# Side-chain substitutions in a nanobody against an integron gene cassette protein

The target is an integron gene cassette protein from Actinomycetes.

Target sequence: MTHEVLRGVAWPYPDGQFPQHLGIVVHRTVLEGEEPARLVTHWDDGDWTMADGVNDPNGNAALVCVEHMVAMDDTLAPLATMPPGTQAWRWKSSDPWTIEPHEIEAQA

Starting nanobody, numbered sequentially along the chain: EVQLLESGGGLVQPGGSLRLSCAASGFKIHLKTMSWVRQAPGKGPEWVSAIYPLGGRTDYADSVKGRFTISRDNSKNTLYLQMNSLRAEDTAVYYCAKSQVFRRREYDYRGQGTLVTVSS

Predicted structure:
Amino acid sequence: MTHEVLRGVAWPYPDGQFPQHLGIVVHRTVLEGEEPARLVTHWDDGDWTMADGVNDPNGNAALVCVEHMVAMDDTLAPLATMPPGTQAWRWKSSDPWTIEPHEIEAQA
Amino acid sequence: EVQLLESGGGLVQPGGSLRLSCAASGFKIHLKTMSWVRQAPGKGPEWVSAIYPLGGRTDYADSVKGRFTISRDNSKNTLYLQMNSLRAEDTAVYYCAKSQVFRRREYDYRGQGTLVTVSS
Repeated sequence: MTHEVLRGVAWPYPDGQFPQHLGIVVHRTVLEGEEPARLVTHWDDGDWTMADGVNDPNGNAALVCVEHMVAMDDTLAPLATMPPGTQAWRWKSSDPWTIEPHEIEAQA
Repeated sequence: EVQLLESGGGLVQPGGSLRLSCAASGFKIHLKTMSWVRQAPGKGPEWVSAIYPLGGRTDYADSVKGRFTISRDNSKNTLYLQMNSLRAEDTAVYYCAKSQVFRRREYDYRGQGTLVTVSS
């Protein structure tokens, strides 16, 4: 079933929770359960991306509601408090997330 | 500030080996796709190899598969290319490059390159 997705929702989110229908871009390996999410980015422009962090995601991603992903992996839920311009990463799905500023390389 | 500094090139005989290094600063090398690209005299750039983030896959161009090995040392924030069984056609300036995951809009950053010359 295709959900209507929310776009352009201002951060911070109410109660530190992802809006229920927030649209996010997810690598198909993660969406299909082949790999866990290992690299989650809240970009400066407000977009979110979730990647397995170990394969090339180019040309293999889908826009989905974040609630679908949290239902698959509840370790994603606390990431809602990540401000734009930050990135969460982990070596494996059993590790806690490491959250840090995401460097912008548009200049130089 | 992102910087990439290649080293380890030189003159080597066919069948020889070299190990190239790329010291990176301004970002964590294990969070980006890292690549080696080479450019032979009078030719366009040729992709050689990539290593994906975290404990990721490695990929190689057919022309180097089995002879070259890409690796990284996260503690030194340094990318490597081990080149074995070198051939004259491997003569080129070798560059390391970084790419963002997902974002086509990110510029590839490349260093100044290091020259590898394979000749008798």

All structures here are predicted, and every binding outcome is computed from them rather than measured.

## Step 1: Leu54His

Per the model, binding after Leu54His moves downward relative to the starting design. Leu54, in the binder's CDR2 loop, rests against target Arg38, Gly53 and Trp91. The histidine variant cannot be placed reliably on the target, so its contacts are unknown. A polar ring may be a poor substitute for leucine's branched hydrocarbon beside a tryptophan. The starting design stays in place.

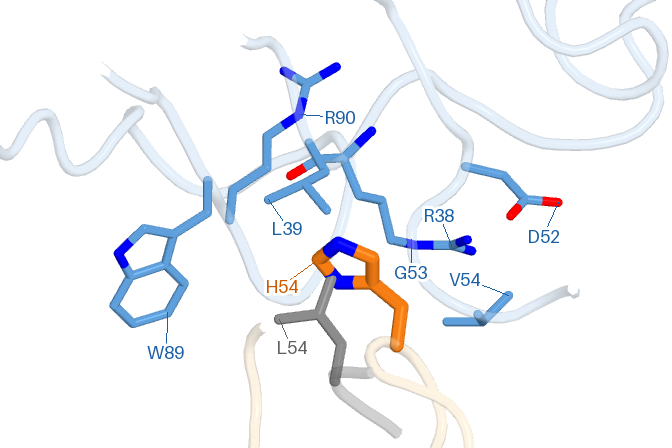
Leu54His overlaid on the earlier pose near target Arg38, Gly53 and Trp89, with the old side chain gray, the new one orange and target residues blue. In every panel, a dashed line is a polar contact in that particular model; the text goes by what most predictions agree on, which may be fewer bonds.

## Step 2: Leu54Asn/Gly56Ala/Tyr107Pro

Swapping in Leu54Asn/Gly56Ala/Tyr107Pro is predicted to leave the nanobody a weaker binder. The leucine that meets target Arg38, Gly53 and Trp91 is removed again. Binder Gly56 only grazes target Val54, and Tyr107 in CDR3 has no consistent partner. The variant gives no dependable pose. Losing the leucine is a plausible cause, but the three substitutions cannot be judged separately, and none is kept.

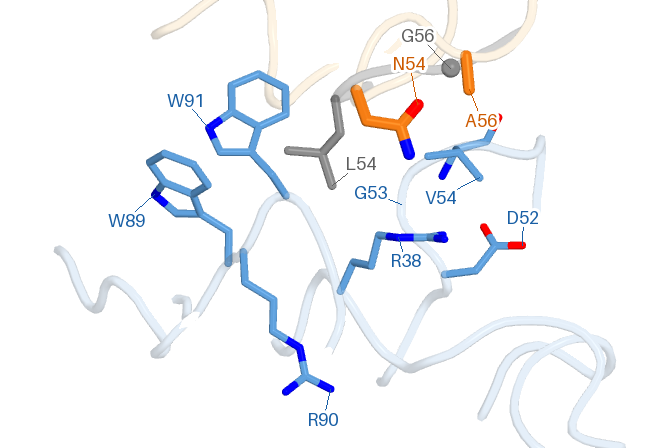
Leu54Asn and Gly56Ala overlaid on the earlier pose, near target Arg38, Gly53, Val54 and Trp91.

## Step 3: Arg57Asn

For Arg57Asn, the predicted binding verdict is favorable. Arg57 in CDR2 makes a main-chain hydrogen bond with target Val54 and leans on target Asn55. Asparagine keeps that bond and adds hydrogen bonds to the Val54 backbone and to Asn55, while binder Leu54 gains contact with target Trp89. A short amide seems to match this loop's polar groups better than a long, charged chain does. Asn57 is carried forward.

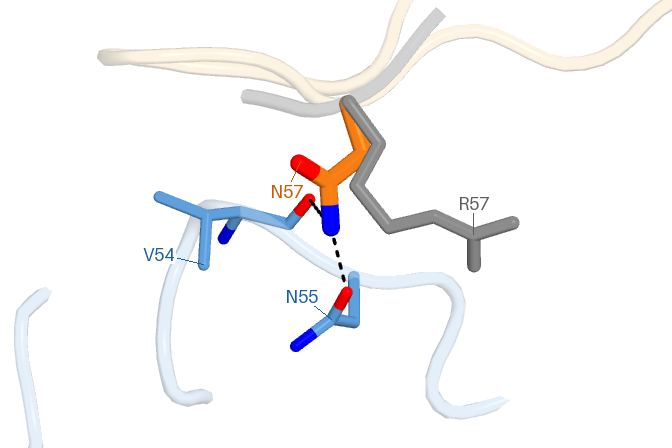
Arg57Asn beside target Val54 and Asn55.

## Step 4: Leu54Phe

The computed verdict on Leu54Phe is that binding is greatly worsened. In the best design so far, Leu54 sits among target Arg38, Gly53, Trp89 and Trp91, whereas the variant has no trustworthy placement. Since phenylalanine is also hydrophobic, polarity alone cannot explain the losses at this position. The site probably selects for leucine's size and shape, and Leu54 stays.

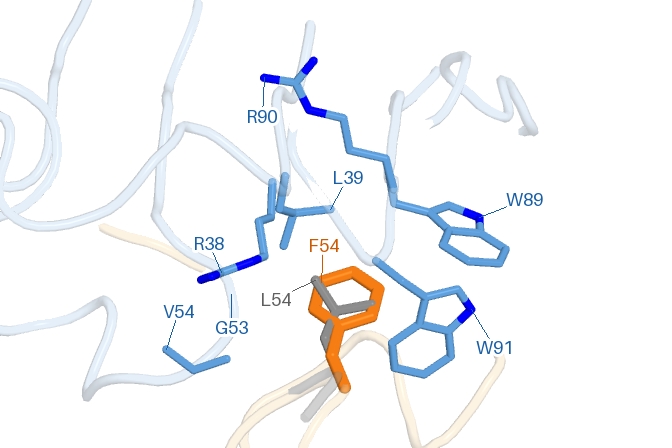
Leu54Phe among target Arg38, Gly53, Trp89 and Trp91.

## Step 5: Val101Met

With Val101Met, the nanobody is expected to bind far less avidly. Val101 in CDR3 lies against target Leu39 and Pro57. The methionine variant yields no reliable complex, so there are no new contacts to explain the drop. A longer side chain may be hard to accommodate in this particular design. Valine is retained.

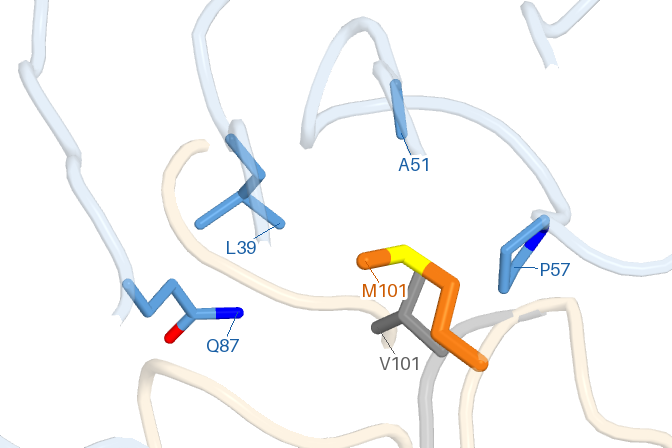
Val101Met near target Leu39, Ala51 and Pro57.

## Step 6: Gln100Thr

If Gln100Thr is introduced, the prediction is impaired binding. Gln100 in CDR3 contacts target Trp43 and hydrogen-bonds to target His102 and Glu105. Threonine is shorter and branches close to the backbone, so it may fail to reach these partners, though the variant's pose is too uncertain to tell. Gln100 remains.

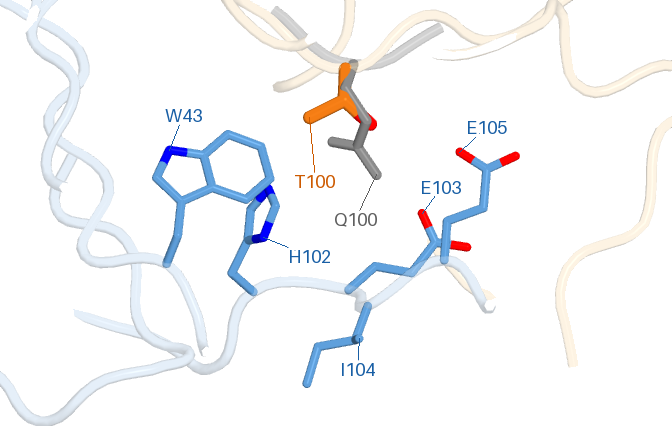
Gln100Thr near target Trp43, His102 and Glu105.

## Step 7: Lys32Tyr/Gly55His/Arg104Tyr

Modelled binding after Lys32Tyr/Gly55His/Arg104Tyr moves upward from the best design so far. In CDR1, Lys32 hydrogen-bonds to target His102 and the backbone of target Glu103. Tyrosine keeps the backbone bond, lays its ring against both residues and adds a hydrogen bond to target Gln87.

In CDR2, Gly55 hardly meets the target, whereas His55 fits against target Arg38 and Trp91 and hydrogen-bonds to the backbones of Gly53 and Trp91. Binder Gly56 also gains a main-chain bond with target Gly53.

There are costs. Binder Arg104 gives up a salt bridge with target Asp56 and contact with Asn58, and Tyr104 finds no steady partner. Binder Asn57 loses its added bond to target Val54, and binder Val101 leaves target Leu39. The gains at positions 32 and 55 plausibly outweigh these losses, although this step isolates neither. All three substitutions are carried forward.

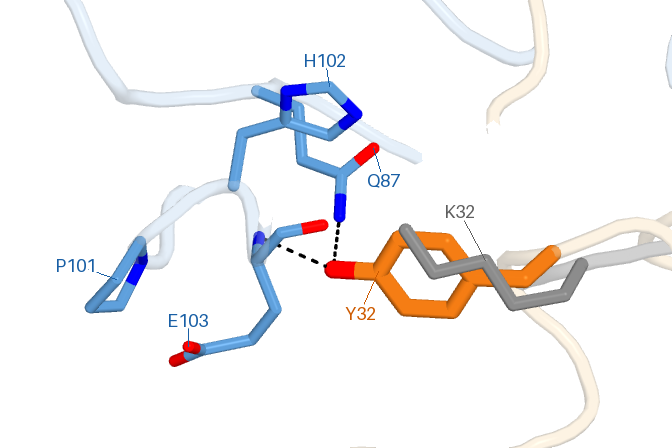
Lys32Tyr beside target Gln87, His102 and Glu103.

## Step 8: His30Gln

Swapping in His30Gln leaves an about equally good binder in the prediction. His30 in CDR1 touches target Trp89 and Trp91, and glutamine keeps only Trp91. Elsewhere, binder Phe102 picks up target Asn58. The histidine ring appears dispensable, but with no clear gain the substitution is set aside.

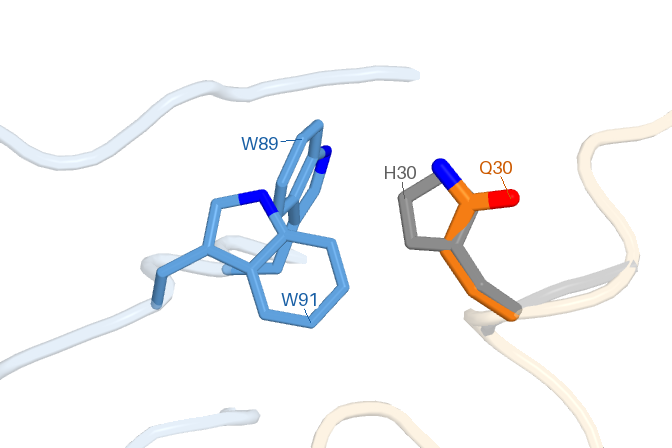
His30Gln beside target Trp89 and Trp91.

## Step 9: Gly56Asn

For Gly56Asn, the computed binding verdict is strongly unfavorable. Gly56 bonds through its main chain to target Gly53, while asparagine holds no stable contact. Its neighbors shift too: binder His55 stops packing against target Trp91, and binder Asn57 loses its main-chain pairing with target Val54, although both make other contacts with Val54. Glycine can adopt backbone angles that are costly for most residues, and CDR2 may need that freedom to follow the target loop. Gly56 stays.

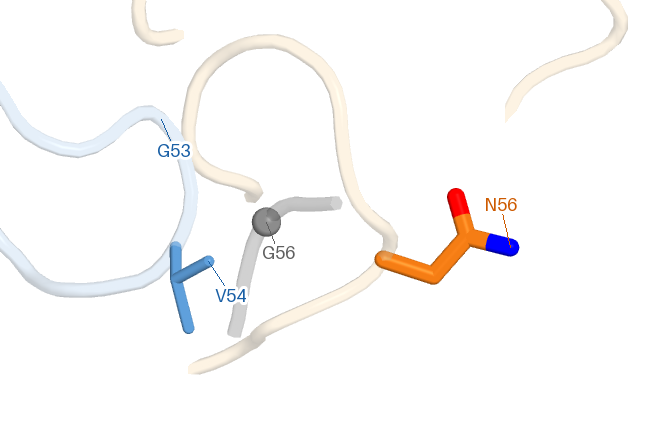
Gly56Asn beside target Gly53 and Val54.

## Step 10: Val101Met

The modelled verdict on Val101Met, now in the design from step 7, is that binding holds about steady. Methionine preserves valine's contact with target Pro57, and both it and binder Gln100 gain backbone hydrogen bonds to target Asn58. The contrast with step 5 shows that a substitution's effect depends on its surroundings. Valine no longer meets target Leu39 here, which may leave more room. Val101 is kept.

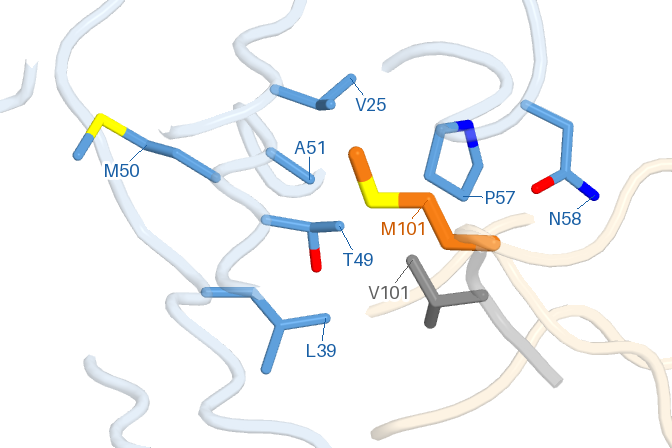
Val101Met near target Leu39, Pro57 and Asn58.

## Step 11: Gln100His

With Gln100His, the nanobody is expected to bind much as before. In this design, Gln100 rests on target Trp43, and histidine does the same while also reaching target Ile104. An additional contact need not improve the prediction, and the best design so far is unchanged.

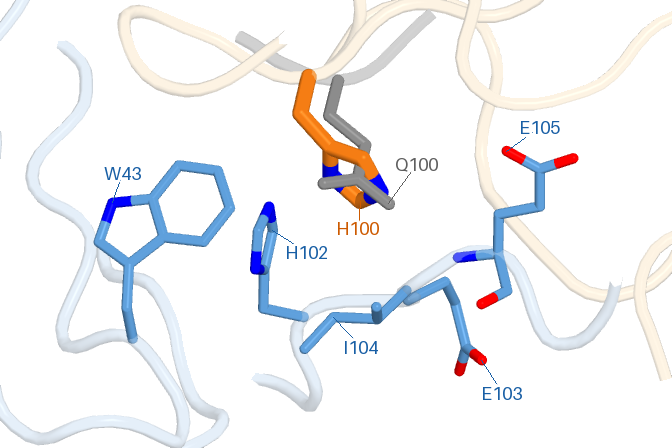
Gln100His near target Trp43, His102 and Ile104.

## Step 12: Tyr52Phe

If Tyr52Phe is introduced, predicted binding shows essentially no change. Tyr52 in CDR2 lies along target Asn55 and Asp56, and phenylalanine covers these plus Pro57. The two side chains differ only by a hydroxyl group, which suggests that the ring does the useful work. Tyr52 is retained.

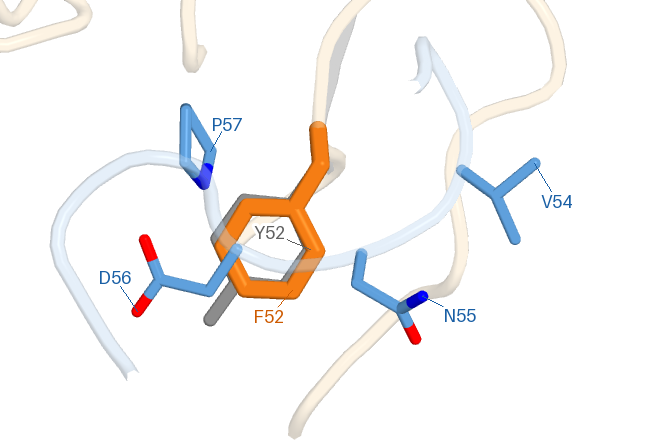
Tyr52Phe beside target Asn55, Asp56 and Pro57.

## Step 13: Tyr107Trp

Per the model, binding after Tyr107Trp moves neither clearly up nor down. Tyr107 only brushes target Glu105, and tryptophan makes no lasting contact, though binder Gln100 gains a backbone bond to target Asn58. A larger ring probably offers little without a surface to cover. The substitution is not adopted.

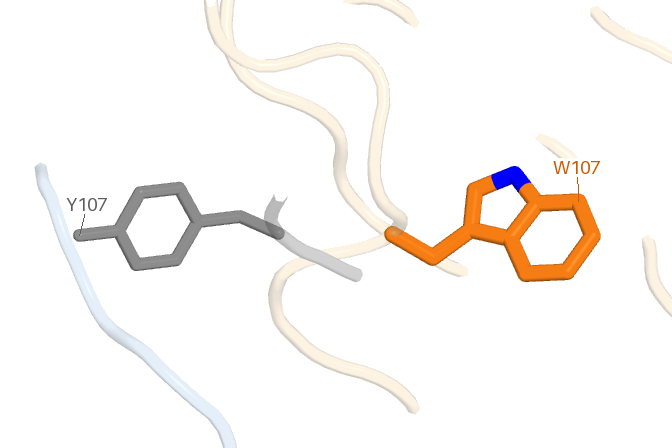
Tyr107Trp with the old binder overlaid on the new pose, and no target residue close enough to draw.

## Step 14: Tyr104His

Swapping in Tyr104His is predicted to give a binder of similar strength. Tyr104 has no consistent target partner, and histidine merely skims target Asn58. Binder Gln100 and Arg103 gain backbone hydrogen bonds to that same asparagine, without evident benefit. Tyr104 stays.

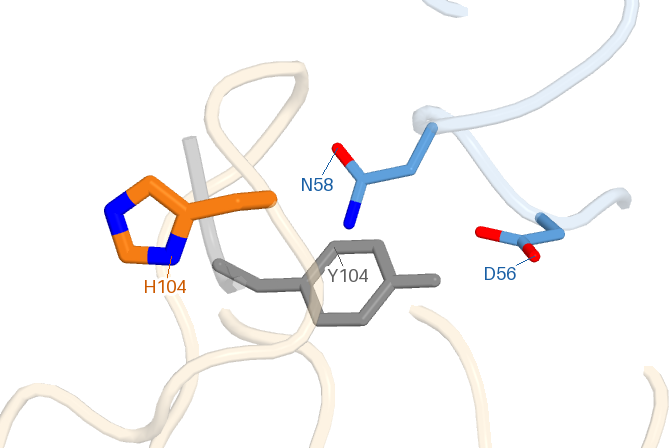
Tyr104His near target Asp56 and Asn58.

## Step 15: Phe102Trp

For Phe102Trp, the modelled binding verdict is favorable. Phe102 in CDR3 sits on target Val25 and Thr49 and makes a backbone hydrogen bond to target Asn58. Tryptophan lacks that bond but extends the packing to target Trp43, which binder Arg103 no longer touches. Binder Val101 shifts from target Pro57 to Asn58. Unlike at position 107, the larger ring has a surface available, and it probably covers these strand residues more fully. Trp102 is carried forward.

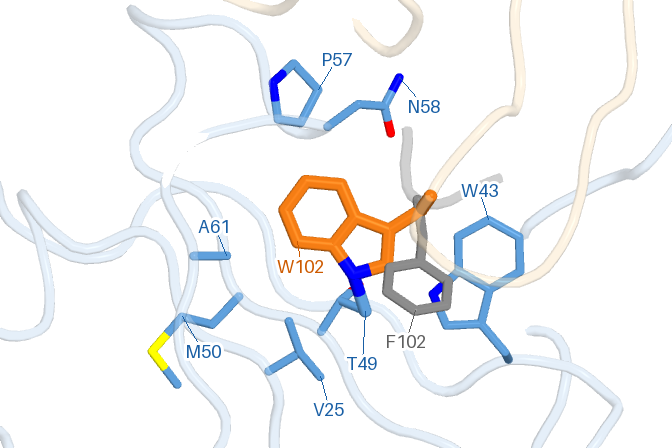
Phe102Trp among target Val25, Trp43 and Thr49.

## Step 16: His55Gly

The computed verdict on His55Gly is that binding is sharply worsened. Glycine removes the ring that lies against target Arg38 and Trp91, and the variant has no reliable pose. This reverses one part of step 7 on its own, so it supports a major role for His55 in the present design, likely through packing and hydrogen bonding together. His55 is kept.

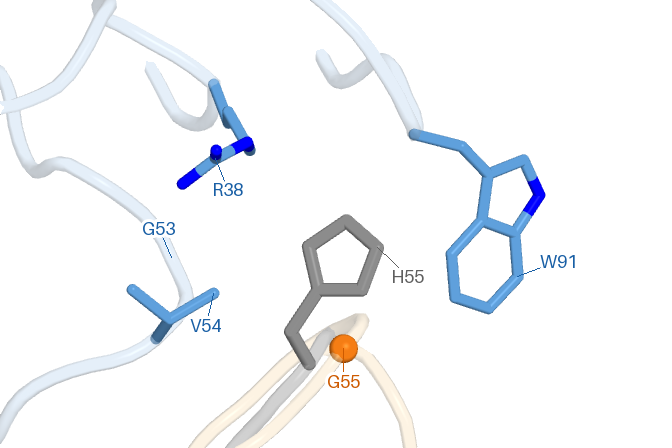
His55Gly near target Arg38, Gly53 and Trp91.

## Step 17: Tyr32Lys/His55Gly/Arg105Gly

With Tyr32Lys/His55Gly/Arg105Gly, the nanobody is expected to bind much less avidly. Beforehand, Tyr32 engages target Gln87, His102 and Glu103, His55 engages target Arg38, Gly53 and Trp91, and Arg105 in CDR3 scarcely reaches target Asp45. The variant cannot be positioned with confidence. Because His55Gly alone causes a large drop, this result says little about the other two substitutions. None is adopted.

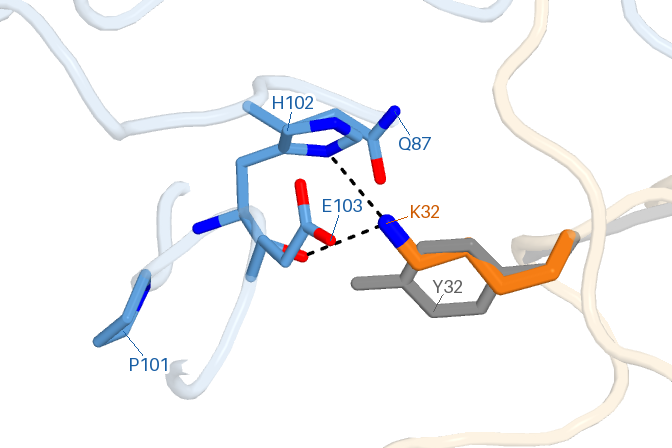
Tyr32Lys near target Gln87, His102 and Glu103.

## Step 18: His30Phe/Gly56Asn/Arg105Gln

If His30Phe/Gly56Asn/Arg105Gln is introduced, the prediction is severely impaired binding. Phe30 touches target Trp89 and Trp91, where His30 now meets only Trp91, and Gln105 loses a marginal contact with target Asp45. Asn56 again forfeits the bond to target Gly53, and binder Asn57 loses its main-chain pairing with target Val54 and its bond to Asn55, while gaining a different bond to Val54. The resemblance to step 9 makes Gly56Asn the likeliest cause. All three are set aside.

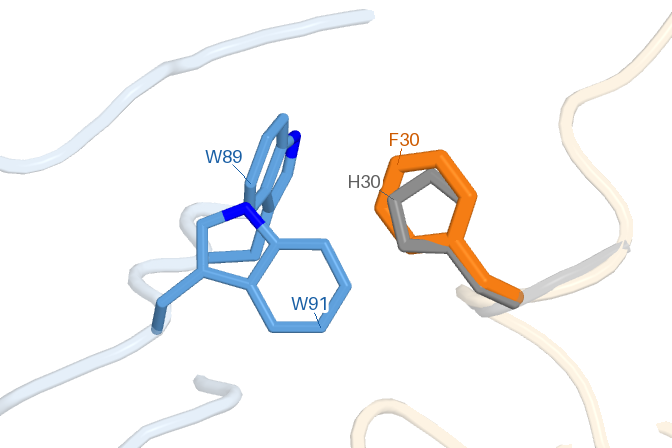
His30Phe beside target Trp89 and Trp91.

## Step 19: Tyr104Pro

Modelled binding after Tyr104Pro moves downward. Neither residue holds a steady target contact, but the surroundings change. Binder Val2 and Tyr107 lose target Glu105 and Ile104, respectively, binder Val101 moves from target Asn58 back to Pro57, and binder Arg103 returns to target Trp43. Since histidine is tolerated here, proline's constrained backbone may be reshaping CDR3. Tyr104 remains.

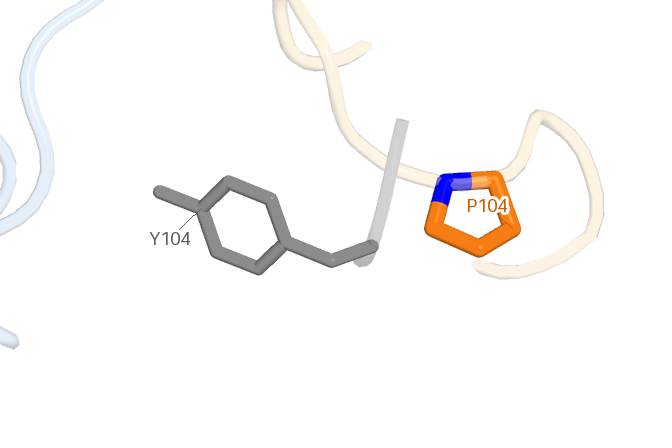
Tyr104Pro with the old binder overlaid on the new pose, and no target residue near enough to show.

## The best design overall

The design from step 15 ranks highest, carrying Lys32Tyr/Gly55His/Arg57Asn/Phe102Trp/Arg104Tyr. Its predicted binding is far better than that of the starting design, and its modelled interface is moderately confident.

Final sequence: EVQLLESGGGLVQPGGSLRLSCAASGFKIHLYTMSWVRQAPGKGPEWVSAIYPLHGNTDYADSVKGRFTISRDNSKNTLYLQMNSLRAEDTAVYYCAKSQVWRYREYDYRGQGTLVTVSS

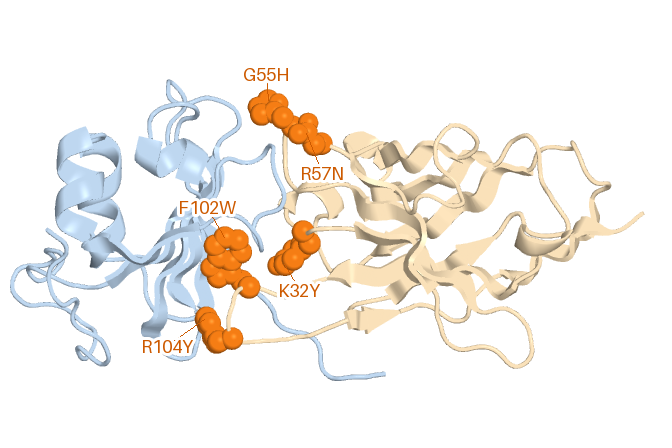
The whole final complex, with the target pale blue, the binder pale orange and side chains that differ from the start as orange spheres.

## What this target wants from a binder

The predictions favor a CDR2 that follows the target's Gly53 to Asn55 loop through hydrogen bonds while packing against its Arg38, Trp89 and Trp91. In the binder, that means a branched aliphatic leucine at 54, histidine at 55, glycine at 56 and the short amide of asparagine at 57. Either tyrosine or phenylalanine serves at 52.

In CDR3, they favor a large aromatic at 102, where tryptophan spans target Val25, Trp43 and Thr49. In CDR1, Tyr32 offers both packing and hydrogen bonds around target Gln87, His102 and Glu103, although its contribution is never isolated.

Binder positions 30, 100, 101, 104 and 107 each accept an alternative with little predicted change, but that tolerance has limits. Threonine at 100 and proline at 104 fare worse, and methionine at 101 is neutral in one design and very costly in another. Above all, the predictions argue against replacing Leu54 with a polar or aromatic residue, removing the ring at 55, or putting asparagine in place of Gly56.